The surface this antibody Fv covers on KhpA, an RNA-binding protein from the Terrabacteria group of bacteria, consists mainly of a β-strand and the loop that follows it.

Target sequence: MEELILFIARQLVDHPEAVQVRQTRGPKGLVYRLSVSPKDKGKIIGKDGRIIAAIRDILEAAAARQGREVTLEVV

Starting Fv: VH: QVQLQESGPGLVEPSGTLSLTCAVSGGSSSSSYWWTWVRQTPGTGLEWIGEISYDENKFYNPSLKSRVTISVDKSKNQFSLKLSSVIAADTAAYYCARLDEELQVLDYWGQGTLVTVSS VL: DIQMTQSPSSLSASVGDRVSITCRASQNILEYLNWYQQKPGKAPKLLINAASNLQSGVPSRVSGSGSGTDFTLTISSLQSEDFATYYCQQDQSASLTFGQGTKVEIK

Folding the sequences together gives this model.
Amino acid sequence: MEELILFIARQLVDHPEAVQVRQTRGPKGLVYRLSVSPKDKGKIIGKDGRIIAAIRDILEAAAARQGREVTLEVV
Amino acid sequence: QVQLQESGPGLVEPSGTLSLTCAVSGGSSSSSYWWTWVRQTPGTGLEWIGEISYDENKFYNPSLKSRVTISVDKSKNQFSLKLSSVIAADTAAYYCARLDEELQVLDYWGQGTLVTVSS
Amino acid sequence: DIQMTQSPSSLSASVGDRVSITCRASQNILEYLNWYQQKPGKAPKLLINAASNLQSGVPSRVSGSGSGTDFTLTISSLQSEDFATYYCQQDQSASLTFGQGTKVEIK
Repeated sequence: MEELILFIARQLVDHPEAVQVRQTRGPKGLVYRLSVSPKDKGKIIGKDGRIIAAIRDILEAAAARQGREVTLEVV
Repeated sequence: QVQLQESGPGLVEPSGTLSLTCAVSGGSSSSSYWWTWVRQTPGTGLEWIGEISYDENKFYNPSLKSRVTISVDKSKNQFSLKLSSVIAADTAAYYCARLDEELQVLDYWGQGTLVTVSS
Repeated sequence: DIQMTQSPSSLSASVGDRVSITCRASQNILEYLNWYQQKPGKAPKLLINAASNLQSGVPSRVSGSGSGTDFTLTISSLQSEDFATYYCQQDQSASLTFGQGTKVEIK
């Protein structure tokens, strides 16, 4: 999951070296926290949140194959 | 002030099931915490086994996942560990601990209980 | 899994000495490194979270530093209650891993 998030995010940003992902425990399970350069945050979110929503859909589909939930947050 | 106390049989036969309970007293059983098992041997040191949240979200060490079951009994404020198909290498001191979601740290630990795998 | 390697495995020191223990991660863990102290027959006690944040009740002679892959725990003037085994532990990944430990012994 971390590797998938890192791979996608690095393809979308101008500063791939600044992309970081941390996996933490939250109320509903594991939470992945994606950090990018402040200049790239809009590239991850996209117009009307369409990019981040697409990323979340991919992650949710992958997690569902393992019977899990996944939460992605952009910091 | 939260306190954790491990209990269970100290001796388990090879190929049997190790079964421990952690009783939690004092403090909150809210969804702000995960309940964790860690074991320790002189040879391998501290090893994280797995954990469960109050809402029964579970996460296990991949190396042990096939043999581990962690569960929670909300009515007794207890959580448990079962480790199946035990071998001599599973001989260890077993600790239960609380994971604080905000800081992601193991802030309170039980005293530990020794479990020996021997015939 | 993220491997945590401590150095040294043990050290001998006298009261008043400055001691340093290092912890190396097999990959970048940012600042997500905790330090624990364990005395014989007792559970580990959290000293430091996030590389440098002292826990309540931990004396100011104890400090932590580092980021990325290299971290250091320092005790600036060793006291008799500091003779223990120290463990680093990463929580960058939800698969928590610990260092092998560093035993600090009285000389």

All structures here are computed, and so is every verdict on whether binding rises, falls or holds steady. Residues are numbered sequentially along each chain, without an antibody numbering scheme. Each mutant is made from and compared with the baseline, the best design up to that point.

## Mutant 1

Light-chain Leu30, in CDR-L1, rests against target Gln20, and light-chain Asp91, in CDR-L3, forms a salt bridge with target Arg22. If you tried Leu30→Lys/Asp91→Glu, what would you anticipate for binding?

Prediction: Essentially no change, so the baseline stays.

Lys30 still lies against Gln20, Glu91 keeps the salt bridge, and light-chain Ala94 adds a backbone hydrogen bond with target Gln23. Each replacement seems able to do its predecessor's job.

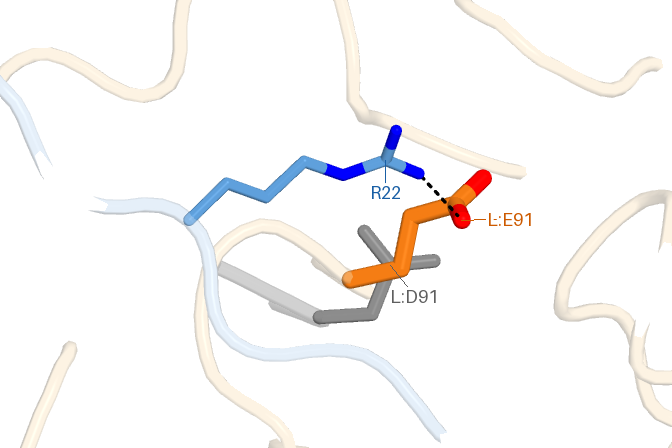
Light-chain Asp91→Glu beside target Arg22, with the old side chain in gray, the new one in orange and the target in blue. Each close-up shows one of several predicted models, with close polar atoms joined by dashes; only those that persist from model to model count as bonds in the text.

## Mutant 2

Heavy-chain Ser31, in CDR-H1, only grazes target Pro27, while light-chain Asp91 pairs with target Arg22. Would swapping the baseline for heavy-chain Ser31→Gly/light-chain Asp91→Phe improve our hit?

Prediction: No, a large setback.

The complex cannot be modelled with confidence. Phenylalanine puts a bulky nonpolar ring where a charged partner met the arginine, which is a likely cause, though the glycine may contribute.

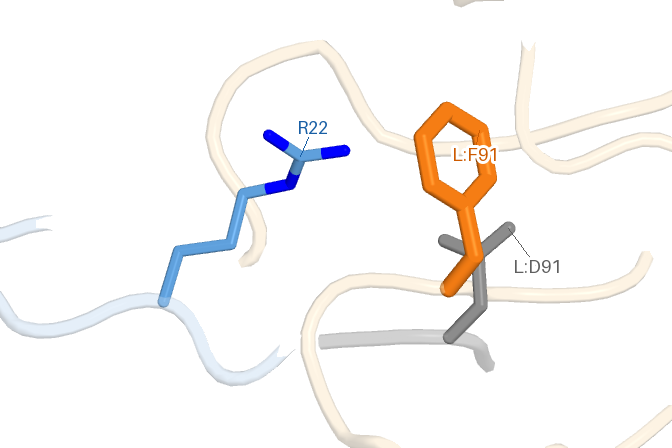
Light-chain Asp91→Phe, shown with target Arg22.

## Mutant 3

Heavy-chain Gln104, in CDR-H3, lies against target Arg22, Thr24 and Arg25 and hydrogen-bonds to the Arg25 backbone. Up, down or flat: binding after Gln104→Val?

Prediction: Down.

No reliable binding arrangement emerges. Valine is shorter and its side chain cannot hydrogen-bond, so this lone mutation suggests that glutamine's reach and amide help hold the target strand.

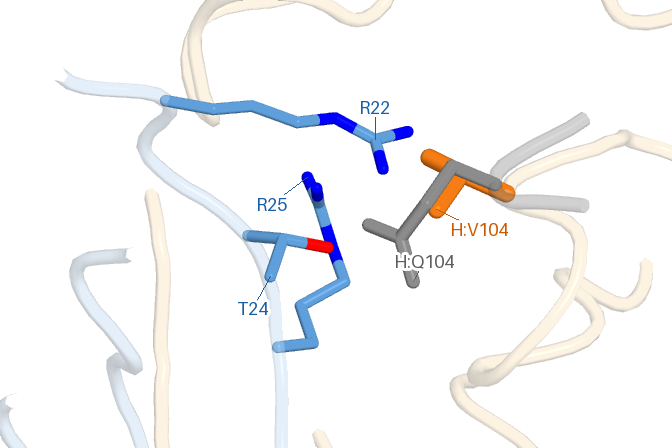
Heavy-chain Gln104→Val with target Arg22, Thr24 and Arg25.

## Mutant 4

Light-chain Leu30 contacts target Gln20. In CDR-L3, light-chain Ala94 hydrogen-bonds through its backbone to target Gln23 and Arg25, and touches Gln23 and the target's own Leu30. Does Leu30→Tyr/Ala94→Val make this a better binder?

Prediction: Yes, it does, and both mutations enter the baseline.

Tyr30 stays against Gln20. Val94 keeps alanine's contacts and also fits against target Thr24 and Arg25. Heavy-chain Phe59 gains contact with target Arg25 and Gly29, although heavy-chain Trp34 loses a hydrogen bond to the target Gly26 backbone. Valine plausibly fills spare room along the strand, but the tyrosine may share the credit.

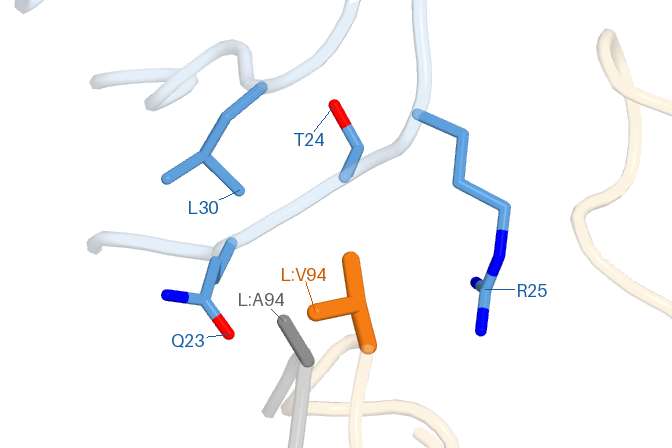
Light-chain Ala94→Val among target Gln23, Thr24, Arg25 and Leu30.

## Mutant 5

Light-chain Val94 nestles among target Gln23, Thr24, Arg25 and Leu30, and its neighbor Ser95 just brushes Gln23. What would you expect for binding from Val94→Leu/Ser95→Pro?

Prediction: A steep decline.

Leu94 retains only a backbone hydrogen bond to Gln23, and Pro95 makes no lasting contact. Heavy-chain Gln104 also loses its backbone bond and packing with Arg25. Leucine may be too long for the space, or proline may bend the loop out of register with the strand.

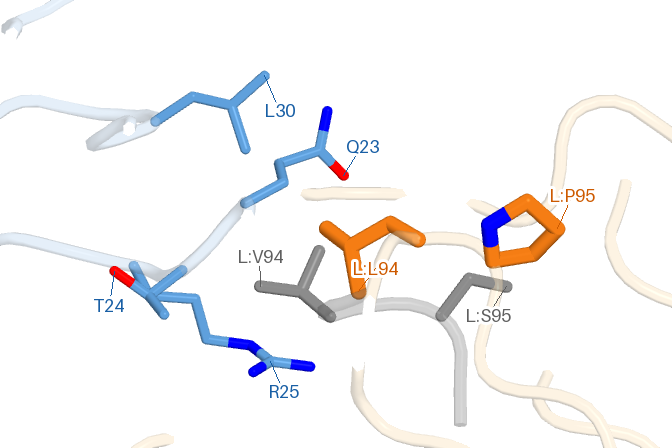
Light-chain Val94→Leu/Ser95→Pro with target Gln23, Thr24, Arg25 and Leu30.

## Mutant 6

Heavy-chain Glu101, in CDR-H3, lies along target Arg25 and Gly26, and light-chain Tyr30 meets target Gln20. Would replacing the baseline with heavy-chain Glu101→Thr/light-chain Tyr30→Thr be an improvement?

Prediction: No, a setback.

Both threonines keep those contacts. Elsewhere a few contacts appear, but heavy-chain Phe59 leaves target Arg25 and Gly29, and heavy-chain Gln104 loses a hydrogen bond to Arg25. A looser hold around that arginine may explain the decline, though neither mutation can be singled out.

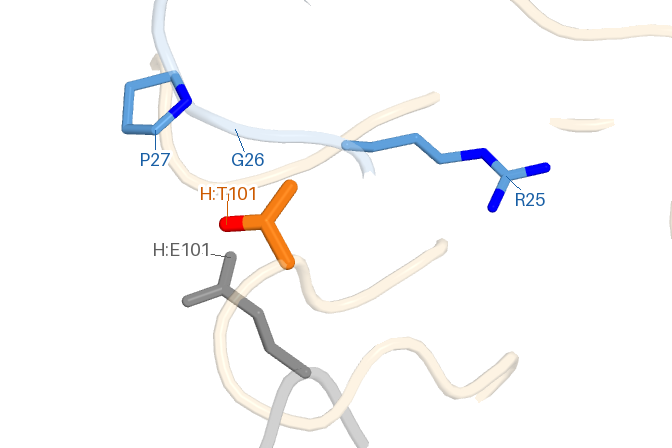
Heavy-chain Glu101→Thr beside target Arg25, Gly26 and Pro27.

## Mutant 7

Heavy-chain Leu99, in CDR-H3, presses against target Arg25, and light-chain Glu31, in CDR-L1, hydrogen-bonds to target Gln20. Is binding up, down or flat after heavy-chain Leu99→Ser/light-chain Glu31→Asn?

Prediction: Flat, and neither mutation is kept.

Ser99 hydrogen-bonds to Arg25, as do the backbones of heavy-chain Asp100 and Glu101, while some packing around Arg25 disappears and Asn31 has no stable target contact. Arginine offers both a nonpolar stem and a polar tip, so the gains may simply offset the losses.

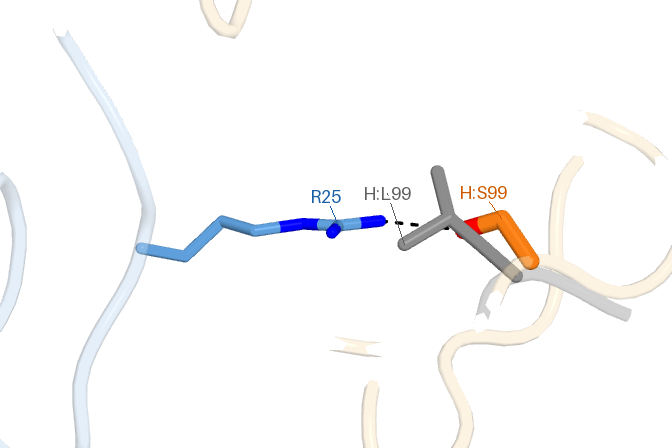
Heavy-chain Leu99→Ser next to target Arg25.

## Mutant 8

Light-chain Val94 sits snugly against the target strand from Gln23 to Arg25, while light-chain Ser95 hardly reaches Gln23. Does Val94→Asp/Ser95→Trp give a better binder?

Prediction: No, a much worse one.

The modelled complex is too uncertain to show contacts. Aspartate could bury a charge near target Leu30, and tryptophan could crowd the loop; either might unseat CDR-L3.

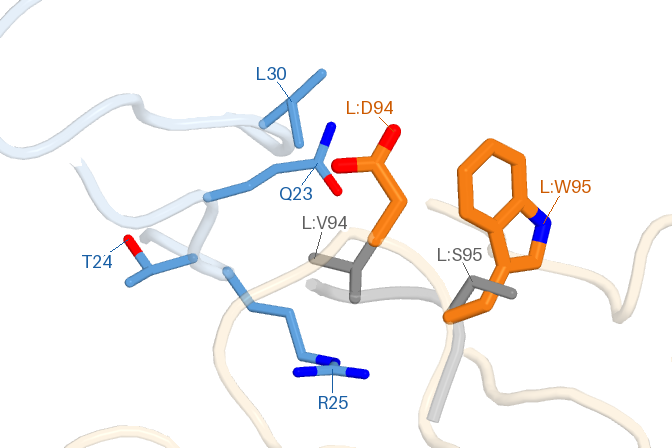
Light-chain Val94→Asp/Ser95→Trp laid onto the baseline's pose, with target Gln23, Thr24, Arg25 and Leu30.

## Mutant 9

Heavy-chain Asp55, in CDR-H2, skims target Pro27. Light-chain Asp91 holds target Arg22 by a salt bridge and a backbone hydrogen bond. If you tried heavy-chain Asp55→Leu/light-chain Asp91→Ser, what would happen to binding?

Prediction: Essentially no change, so the baseline stands.

Leu55 settles against Pro27, and Ser91 keeps the backbone bond while hydrogen-bonding to Arg22 in place of the salt bridge. Heavy-chain Gln104 and light-chain Glu31 lose some contacts. A neutral polar partner may be enough for Arg22, unless the leucine is masking a cost.

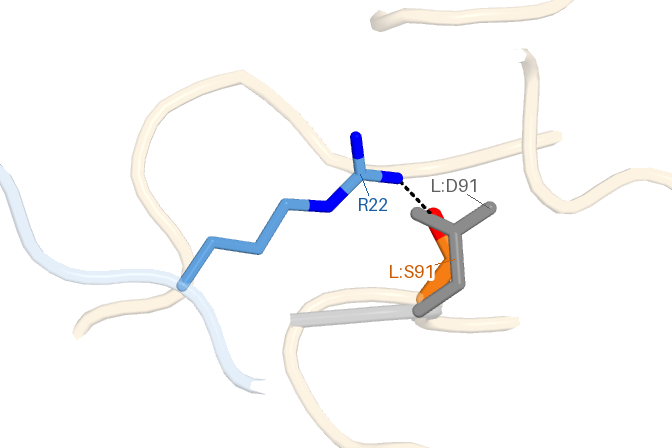
Light-chain Asp91→Ser beside target Arg22.

## Mutant 10

Light-chain Tyr32, in CDR-L1, hydrogen-bonds to target Gln20 and leans on target Arg22, while light-chain Val94 fits between the strand and target Leu30. Would trading the baseline for Tyr32→Asp/Val94→Trp improve our hit?

Prediction: No, a severe setback.

The Fv finds no dependable placement on the target. Aspartate lacks tyrosine's reach and broad ring, and tryptophan is probably too large for valine's niche. Their separate effects are unknown.

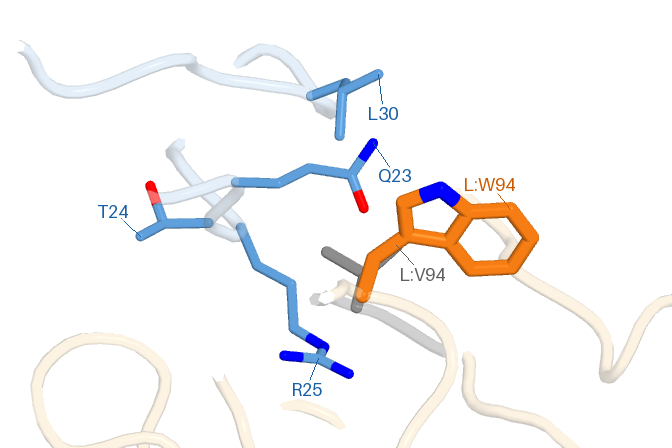
Light-chain Val94→Trp laid onto the baseline's pose, with target Gln23, Thr24, Arg25 and Leu30.

## Mutant 11

Light-chain Tyr32 spans target Gln20 and Arg22. Up, down or flat: binding after Tyr32→Thr alone?

Prediction: Down.

Thr32 still touches Arg22, but the hydrogen bond to Gln20 is gone, as is the one from light-chain Glu31. Threonine has a hydroxyl too, yet it appears too short to serve both target residues.

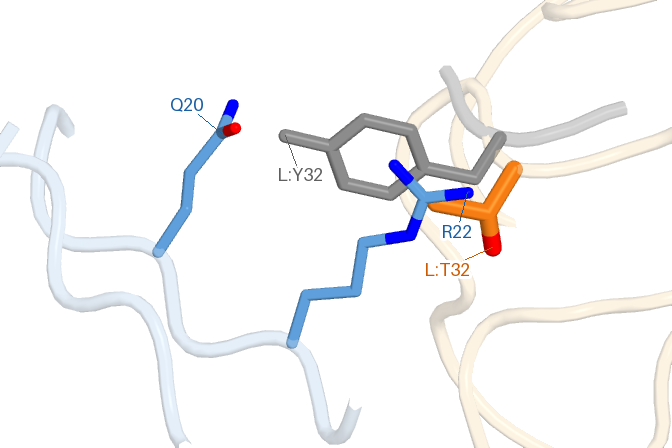
Light-chain Tyr32→Thr with target Gln20 and Arg22.

## Mutant 12

Heavy-chain Glu102, in CDR-H3, makes only glancing contact with target Arg33, and light-chain Asp91 is salt-bridged to target Arg22. Does heavy-chain Glu102→Phe/light-chain Asp91→Arg make the Fv a better binder?

Prediction: No, a far worse one.

No trustworthy model of the complex results. Arg91 would set a long, positive side chain against Arg22, so repulsion and crowding are likely, though Phe102 may add to the harm.

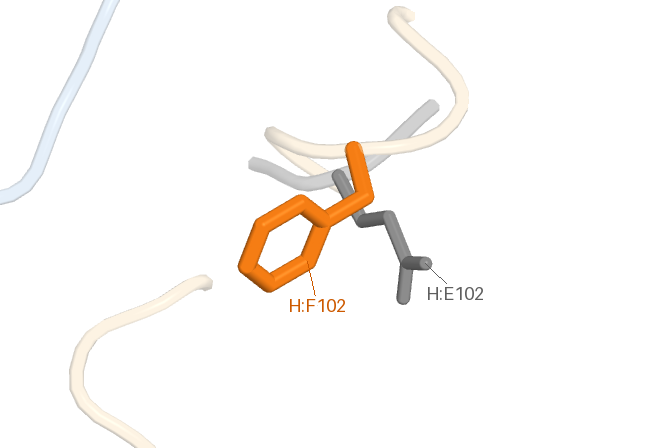
Heavy-chain Glu102→Phe laid onto the baseline's pose, with no target residue close enough to be drawn.

## Mutant 13

Light-chain Ser93, in CDR-L3, hydrogen-bonds to target Gln23. What outcome for binding would you anticipate from Ser93→Arg?

Prediction: An improvement, and Arg93 joins the baseline.

Arginine lies along Gln23 and reaches Glu2, on a target helix, to form a salt bridge. That new pairing probably outweighs the lost serine hydrogen bond and the lost packing of heavy-chain Gln104 with target Arg25 and light-chain Val94 with target Leu30.

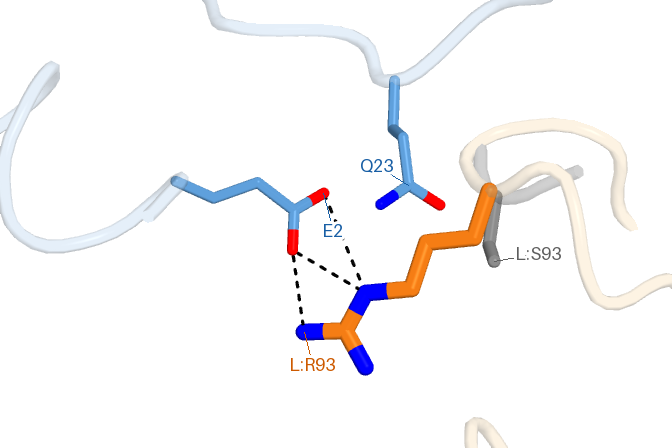
Light-chain Ser93→Arg with target Glu2 and Gln23.

## Mutant 14

Light-chain Arg93 pairs with target Glu2 and contacts Gln23, while light-chain Leu96, also in CDR-L3, scarcely meets target Arg25. Would swapping the baseline for Arg93→Asp/Leu96→Tyr improve our hit?

Prediction: No, a setback.

Tyr96 now lies against Arg25 and the heavy chain gains some packing, but Asp93 puts a negative charge close to Glu2. Turning attraction into repulsion is the likeliest cause, and tyrosine's own effect remains unclear.

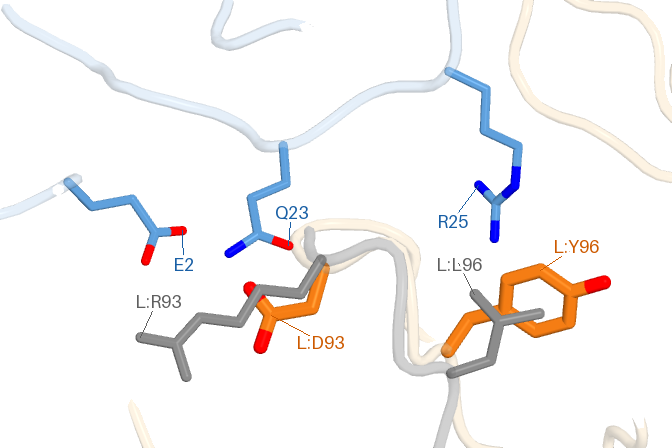
Light-chain Arg93→Asp/Leu96→Tyr with target Glu2, Gln23 and Arg25.

## Mutant 15

Heavy-chain Asp55 sits at the fringe of target Pro27, and heavy-chain Val105, in CDR-H3, has no consistent target contact. Is binding up, down or flat after Asp55→Asn/Val105→Ile?

Prediction: Up, and both mutations are kept.

Asn55 hydrogen-bonds to the Pro27 backbone. Heavy-chain Trp34 and Asn57 close in on target Gly29, and light-chain Val94 regains target Leu30. Unlike aspartate or leucine, asparagine can donate a side-chain hydrogen bond to a backbone carbonyl, which may explain the gain. Ile105 still makes no steady contact, but could help indirectly.

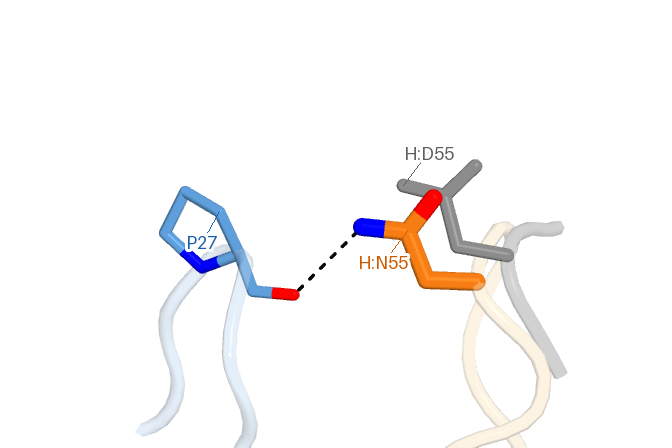
Heavy-chain Asp55→Asn beside target Pro27.

## The resulting design

Mutant 15 is the best design overall, carrying light-chain Leu30→Tyr/Ser93→Arg/Ala94→Val and heavy-chain Asp55→Asn/Val105→Ile. It is predicted to bind far better than the starting Fv, with a confidently modelled interface.

Final Fv: VH: QVQLQESGPGLVEPSGTLSLTCAVSGGSSSSSYWWTWVRQTPGTGLEWIGEISYNENKFYNPSLKSRVTISVDKSKNQFSLKLSSVIAADTAAYYCARLDEELQILDYWGQGTLVTVSS VL: DIQMTQSPSSLSASVGDRVSITCRASQNIYEYLNWYQQKPGKAPKLLINAASNLQSGVPSRVSGSGSGTDFTLTISSLQSEDFATYYCQQDQRVSLTFGQGTKVEIK

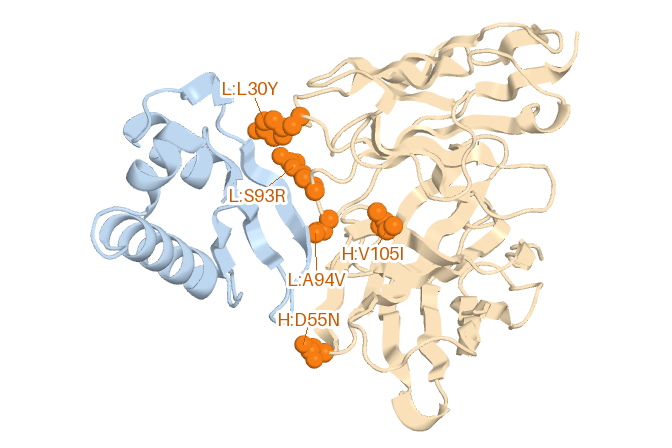
The whole final complex, with the target in pale blue, the Fv in pale orange and the side chains that differ from the start as orange spheres.

## What this target wants

The predictions favor a binder that follows the target strand from Gln20 to Arg25, with CDR-L3 making backbone hydrogen bonds along it. On the light chain, they favor a compact nonpolar residue such as valine at 94, arginine at 93 to reach target Glu2, and tyrosine at 32 to span target Gln20 and Arg22. Light-chain 91 suits an acidic or small polar partner for Arg22, while 30 appears more tolerant.

On the heavy chain, the favored design has glutamine at 104 to grip the strand and a hydrogen-bond donor at 55 for the target Pro27 backbone. Heavy-chain Trp34, Glu51, Phe59, Leu99 and Glu101 surround target Arg25, with Glu51 supplying a salt bridge.

The predictions argue against shortening heavy-chain Gln104 or light-chain Tyr32. They also warn against phenylalanine or arginine at light-chain 91, an acid at 93, larger or charged residues at 94, and proline or tryptophan at 95, although each of these comes from a mutant with a second mutation.